User: An aspartate sits in a target loop that both chains of my antibody Fv reach. The target is a KTSC domain-containing protein from Terrilactibacillus.

Target sequence: MVMNYTTFNRALSELTSFDTIGYDRKTMQLKVLFFDGSTKIFTEVAEKIIYEFLLTDDKENYYQTTLRQFPTL

Starting design: VH: QVQLQQSGPELVRPGASVKISCKASGYTFTYNNMNWVKQRPGQGLEWIGWIDPYDGETKYNEKFKGKATLTVDKSSSTAFMQLSSLTSEDSAVYFCATADGASSEYWGQGTTVTVSS VL: DIVMTQAAFSNPVTLGTSASISCRSSKSLEEINGIYYLYWYLQRPGQSPQLLIYRISNRASGVPDRFSGSGSGTDFALRISRVEAEDVGVYYCGQRGNNVLTFGTGTKLELK

In silico complex, binder last:
């Protein structure tokens, strides 16, 4: 498993629960690193969803309404 | 303004159970985990576990499995911790805590539980 | 299991001078993408704990710049420059690897 991690600028991303995600396109797994030190791994996340997330202005809302609905490990 | 308001002090007998509450306001309750922390008189902090209010997922410190049960009520934005089979070792102040962004963390005022024989 | 160890008392300090509080882990802390989830808290007498530092060296909102954190691997430190009376209390380190929070044993900051 090879995760490619991205850390966002909070002020530009409006993120309030996390600033770092990891994605592995081969496994379609998204890992979210929360500010409180917890992590979640979401499965069945198509790469197109990651691109949509990267382009949205309100990333926190996108996570809470869209990404959170994917199955978790 | 984020606020975590905990229920009042509890005086309970050994062997009983107690359920304490933590009511959240000023942020979206389902966005962040709620943590619970124990502090015995004159002692340090012990993490009990967290609950994700979105789906009820929990993680417990192994020491507290079977002792503590974490739940939430989304409609009232309230987290609960039940402690079972109480002993004198459970006498402590219990805190709830949550993050709101990377740079902010909010703690409840603490709930004192006293288990008297 | 990870154990986080701190001395029970700091060396006493004079107001306006610096203090350093150490935290040591029993194992090298987990690093994810160069990030250590090591945190520092202050509990003033009669109060709830307060977050000071997150992820080794980042100050929490409202925390004065006289607080700084450093470290890696198993050794971590909180430095307080220009100690003020309001800095008295117990300082805890905490690590948050593998969805587990482990607090250090706490260090009481004392003034001379």

How is that aspartate held?

Expert: Every structure and binding verdict here is computed from a modelled interface, not measured. Target Asp36 hydrogen-bonds to heavy Asn33 and, through its backbone, to light Arg96. Numbering is sequential along each chain, and each variant is compared with the template, the best design so far.

User: Heavy Asn33 also bonds to target Ser38, and heavy Tyr54 rests against target Arg68. What would you anticipate from heavy asparagine 33 to aspartate with tyrosine 54 to arginine?

Expert: A large predicted decline. No reliable pose emerges, but both swaps put like charges near each other, so repulsion is plausible.

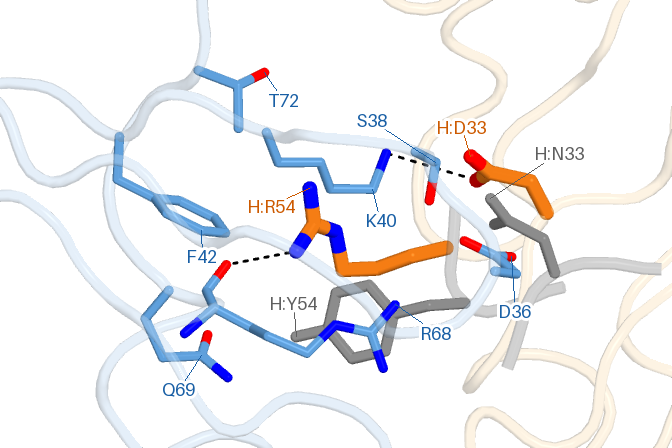
Heavy asparagine 33 to aspartate and tyrosine 54 to arginine, old side chains gray and new orange, with target Asp36, Ser38 and Arg68 in blue. The close-ups each come from a single predicted structure, whose polar contacts are dashed; the description keeps to bonds found in a majority of the models.

User: Heavy Asp52 forms salt bridges with target Lys40 and Arg68, and light Tyr39 bonds to the target's Phe35 backbone. Does heavy aspartate 52 to tyrosine with light tyrosine 39 to arginine weaken binding?

Expert: Yes, it is predicted to be far weaker. The pose is uncertain, though removing an acid from between two basic residues is a likely cost.

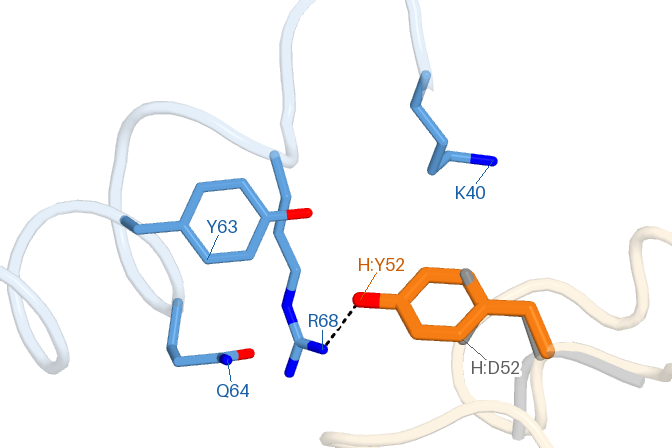
Heavy aspartate 52 to tyrosine, near target Lys40 and Arg68.

User: Heavy Gly101 pairs backbones with target Thr16, while light Asn99 touches target Ser38 and bonds to the Thr39 backbone. Should I prioritize heavy glycine 101 to aspartate with light asparagine 99 to threonine?

Expert: No, predicted binding falls. Without a dependable pose, I can only suggest that replacing glycine strains the backbone pairing, or that threonine lacks asparagine's reach.

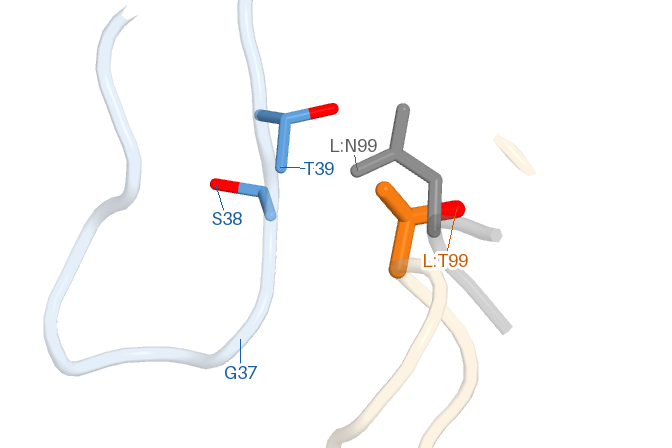
Light asparagine 99 to threonine, beside target Ser38 and Thr39.

User: What about heavy tyrosine 54 to aspartate with glycine 101 to serine, at those contacts with target Arg68 and Thr16?

Expert: A decline is predicted, and the geometry is unresolved. Aspartate might complement Arg68 but gives up ring packing, and serine may crowd the backbone pairing.

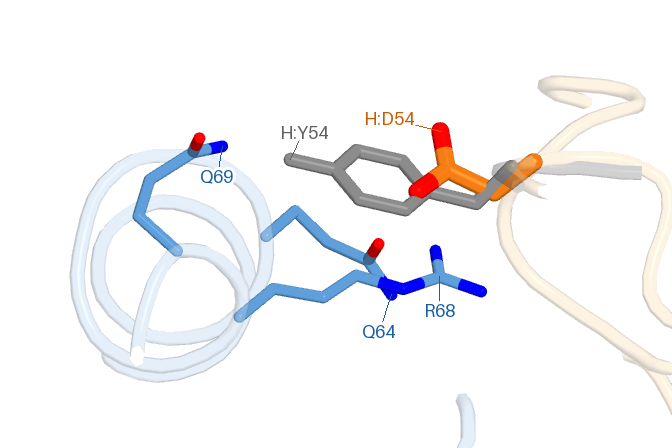
Heavy tyrosine 54 to aspartate, near target Arg68 and Gln69.

User: Heavy Asp100 grazes target Thr16, and light Ile35 grazes target Thr20. Is binding weaker with heavy aspartate 100 to tyrosine and light isoleucine 35 to leucine?

Expert: It is predicted to be stronger, in fact, and this becomes the template. Tyr100 lies against Thr16, while Leu35 brushes target Thr20 and Leu33. The ring may help by covering threonine's methyl group, though neither swap is tested alone.

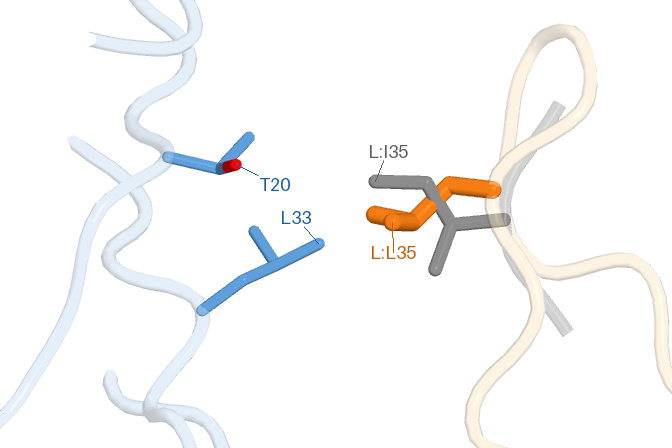
Light isoleucine 35 to leucine, beside target Thr20 and Leu33.

User: Light Glu31 has no lasting contact, while light Tyr37 touches target Gly37 and bonds to the Phe34 backbone. Should I prioritize light glutamate 31 to alanine with tyrosine 37 to phenylalanine?

Expert: No, modelled binding falls. Phe37 loses the hydrogen bond and leans on target Leu33 instead. The cost could come from that shift or, indirectly, from the missing glutamate.

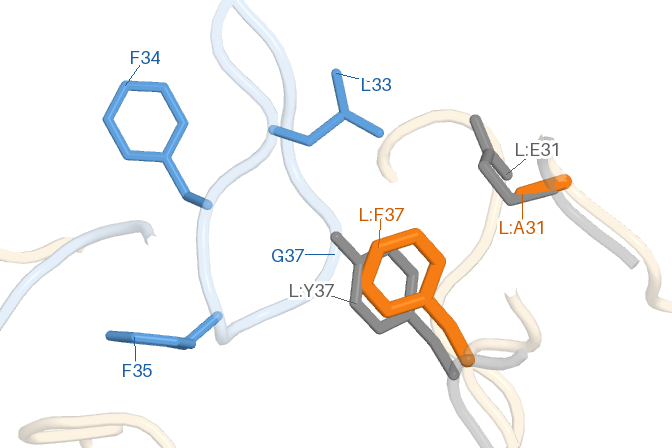
Light glutamate 31 to alanine and tyrosine 37 to phenylalanine, with target Leu33, Phe34 and Gly37.

User: Heavy Tyr31 lies against target Glu60 and Gln64, its backbone bonding to the latter, and light Tyr39 bonds to target Phe35. What do you expect from heavy tyrosine 31 to tryptophan with light tyrosine 39 to glycine?

Expert: Essentially no predicted change, so the template stays. Trp31 keeps the same helix contacts, and Gly39 loses touch. Apparently another aromatic fits, and light Tyr39's bond is dispensable, unless the two effects cancel.

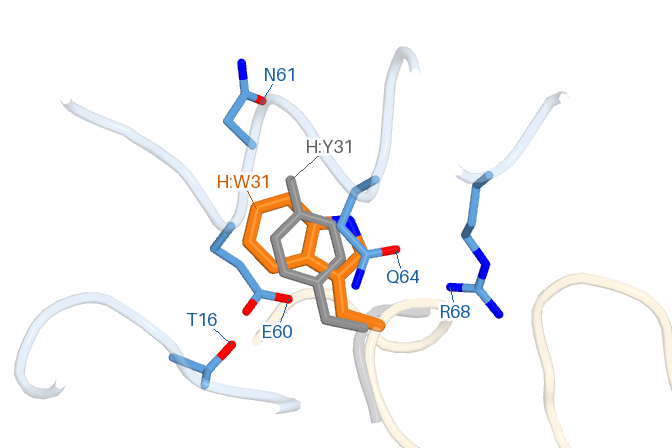
Heavy tyrosine 31 to tryptophan, beside target Glu60 and Gln64.

User: Heavy Glu57 forms a salt bridge with target Lys40, and heavy Tyr100 covers target Thr16. Does heavy glutamate 57 to isoleucine with tyrosine 100 to phenylalanine weaken binding?

Expert: Yes, the prediction is weaker. Phe100 still covers Thr16, but Ile57 only skims Lys40. The lost charge is the likelier cause, even though heavy Asp55 now pairs with that lysine.

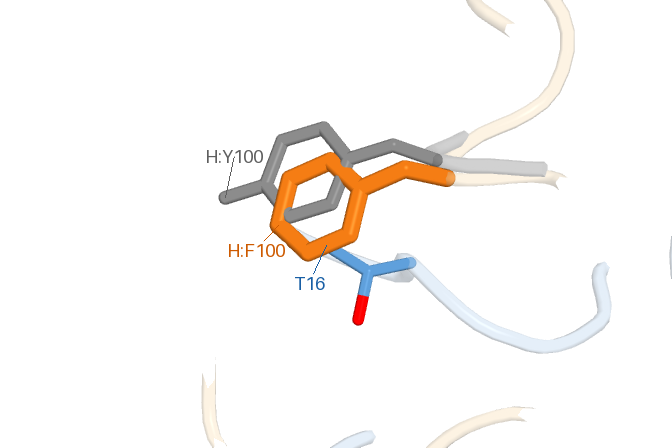
Heavy tyrosine 100 to phenylalanine, beside target Thr16.

User: Heavy Trp50 rests on target Ser38, and light Leu101 has no stable contact. Is heavy tryptophan 50 to histidine with light leucine 101 to arginine worth prioritizing?

Expert: Yes, predicted binding rises, and both swaps join the template. His50 lightly touches target Asp36 and Ser38, Arg101 just reaches Asp36, and heavy Asn32 gains a bond to the target's Thr16 backbone. Less bulk and more positive charge may suit Asp36, but such faint contacts explain little.

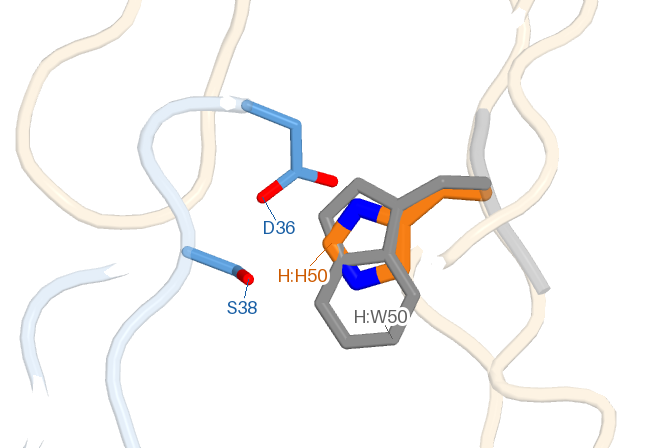
Heavy tryptophan 50 to histidine, near target Asp36 and Ser38.

User: Heavy Asn32 now has that bond, and light Glu31 brushes target Leu33. What would follow from heavy asparagine 32 to tyrosine with light glutamate 31 to aspartate?

Expert: A large decline in predicted binding. Tyr32 bonds to target Thr16 and presses on it and Ser17, while Asp31 still brushes Leu33. Despite gains elsewhere, heavy Tyr31 loses its target Glu60 contact and Gln64 bond, and heavy Ala99 leaves target Phe35. The bulky ring may displace its neighbours.

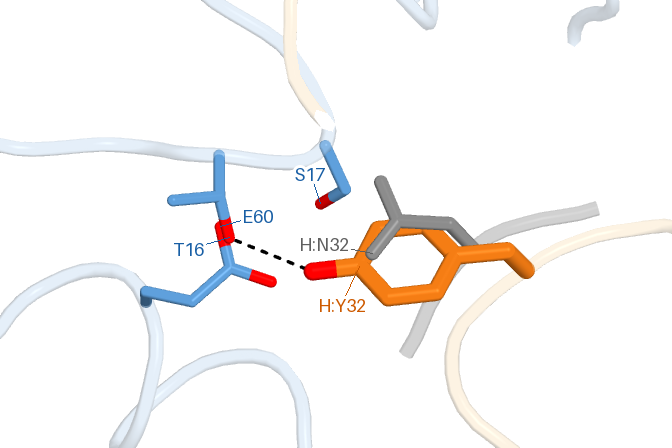
Heavy asparagine 32 to tyrosine, with target Thr16, Ser17 and Glu60.

User: Heavy Glu57 pairs with target Lys40, while light Arg55 pairs with target Asp19 and touches Phe35. Is binding weaker with heavy glutamate 57 to alanine and light arginine 55 to glycine?

Expert: Yes, far weaker in the prediction. Neither new residue holds a contact. Losing salt bridges on both chains probably explains it, though their shares are unknown.

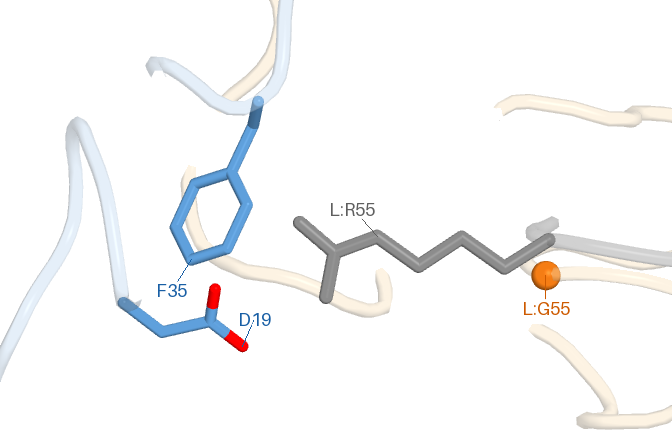
Light arginine 55 to glycine, near target Asp19 and Phe35.

User: Heavy Tyr100 and Ala102 sit against target Thr16 and Phe35, respectively. Should I favor heavy tyrosine 100 to valine with alanine 102 to proline?

Expert: No, computed binding falls. Both contacts persist and Pro102 also reaches target Arg10, but heavy Ala99 comes away from target Phe35 and Asp36. These more conformationally restricted residues may reshape the binder's loop.

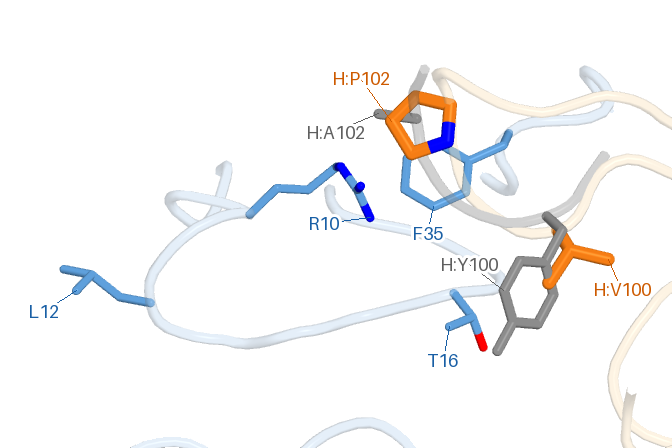
Heavy tyrosine 100 to valine and alanine 102 to proline, with target Arg10, Thr16 and Phe35.

User: Heavy Asn32 bonds to the target's Thr16 backbone, and heavy Asn35 grazes target Asp36. What would you anticipate from heavy asparagine 32 to arginine with asparagine 35 to arginine?

Expert: A predicted decline. Arg32 keeps the bond and adds others to target Thr16 and Ser17, while Arg35 still only grazes Asp36. Heavy Tyr31, Asn33 and Ala99 all lose packing, suggesting that long side chains crowd this region.

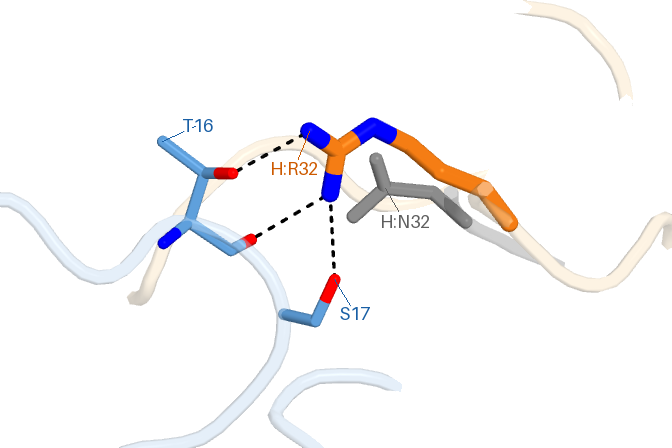
Heavy asparagine 32 to arginine, beside target Thr16 and Ser17.

User: Light Asn33 has no persistent contact in this template, and light Tyr37 still meets target Phe34 and Gly37. Does light asparagine 33 to proline with tyrosine 37 to phenylalanine weaken binding?

Expert: No, it is predicted to strengthen it, giving a new template. Pro33 stays off the target, and Phe37 settles against target Leu33 and Gly37. Heavy Asn32 gains contact with target Ser17, while light Tyr39 loses its bond. The same phenylalanine appeared in a losing variant, so context seems to matter; perhaps proline steadies its loop.

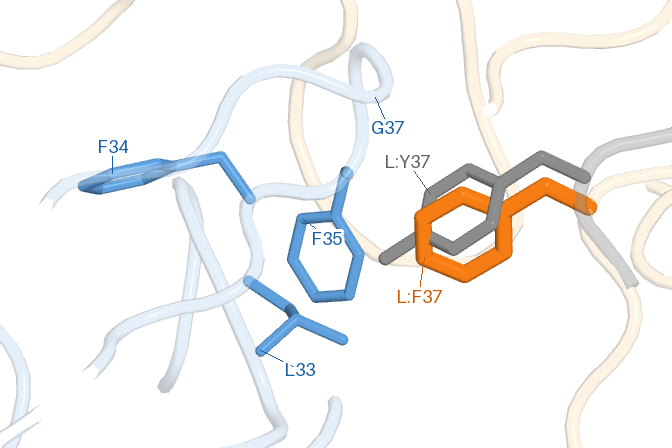
Light tyrosine 37 to phenylalanine, with target Leu33, Phe34 and Gly37.

User: Heavy Tyr31 meets target Glu60 and Gln64, and heavy Asp52 bridges target Lys40 and Arg68. Should I prioritize heavy tyrosine 31 to leucine with aspartate 52 to glutamate?

Expert: No, predicted binding falls sharply. Glu52 keeps the salt bridges, but Leu31 retains only its packing against Gln64, and heavy Asn32 and Asn35 lose bonds to target Thr16 and Asp36. The missing ring or the longer acid may shift the heavy chain.

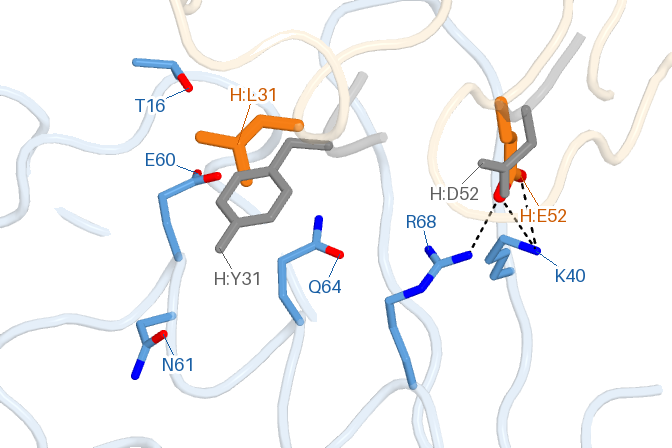
Heavy tyrosine 31 to leucine and aspartate 52 to glutamate, with target Lys40, Glu60, Gln64 and Arg68.

User: Light Ile32 rests on target Tyr5, and light Leu35 skims target Thr20 and Leu33. What do you expect from light isoleucine 32 to glutamate with leucine 35 to isoleucine?

Expert: A decline in modelled binding. Glu32 keeps the packing and adds a bond to Tyr5, and Ile35 makes the same faint contacts. Light Tyr39 regains its bond, but heavy Asn32, heavy Asn35 and light Asn99 lose bonds. A charge at this hydrophobic edge may disturb the wider fit.

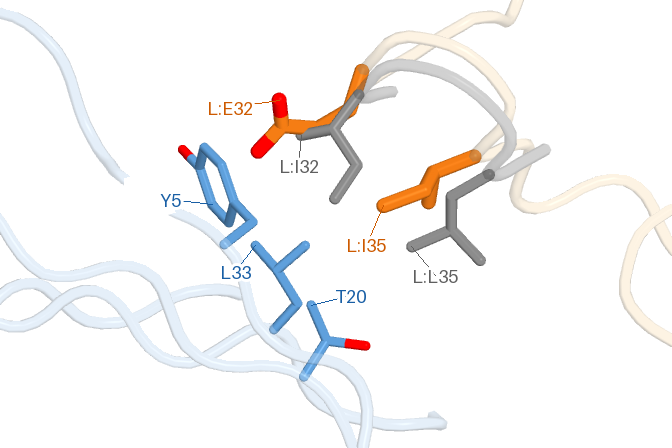
Light isoleucine 32 to glutamate and leucine 35 to isoleucine, with target Tyr5, Thr20 and Leu33.

User: Which design comes out best overall?

Expert: The current template, predicted to bind far better than the start: VH: QVQLQQSGPELVRPGASVKISCKASGYTFTYNNMNWVKQRPGQGLEWIGHIDPYDGETKYNEKFKGKATLTVDKSSSTAFMQLSSLTSEDSAVYFCATAYGASSEYWGQGTTVTVSS VL: DIVMTQAAFSNPVTLGTSASISCRSSKSLEEIPGLYFLYWYLQRPGQSPQLLIYRISNRASGVPDRFSGSGSGTDFALRISRVEAEDVGVYYCGQRGNNVRTFGTGTKLELK

Its heavy chain carries tryptophan 50 to histidine and aspartate 100 to tyrosine. Its light chain carries asparagine 33 to proline, isoleucine 35 to leucine, tyrosine 37 to phenylalanine and leucine 101 to arginine. The interface is modelled with confidence, but the swaps arrive in pairs, so none earns sole credit.

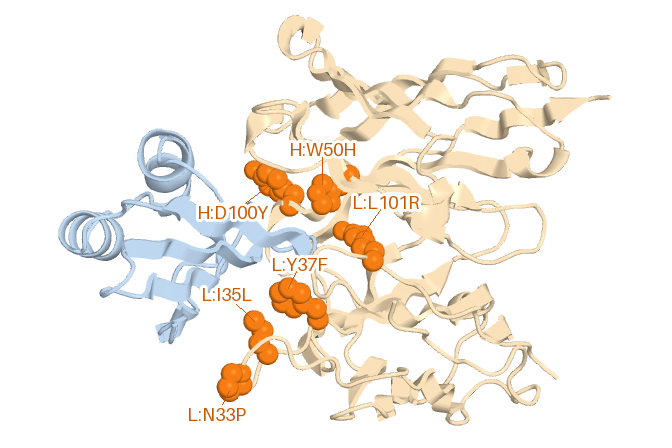
The whole final complex, target pale blue and binder pale orange, with side chains that differ from the start as orange spheres.

User: What does this target want from a binder?

Expert: The predictions favor matched charges: heavy Asp52 and Glu57 at the basic patch of target Lys40 and Arg68, and light Arg55 at target Asp19. Around target Asp36 and its neighbours, they favor hydrogen-bond donors, namely heavy Asn33 and Asn35 and light Arg96, Asn99 and Arg101, with heavy His50 nearby.

They also favor aromatics at heavy 31 and 54 against the target's helical residues, at heavy 100 over target Thr16, and at light 37 by target Leu33, where phenylalanine does well alongside light Pro33. Hydrophobic light Ile32 suits target Tyr5. Close to target Thr16 and Phe35, compact residues fare best: heavy Asn32, Ala99, Gly101 and Ala102.

The predictions argue against removing salt bridges, facing like charges, or enlarging those compact residues. A side chain that adds contacts of its own can still come with weaker predicted binding when its neighbours lose theirs.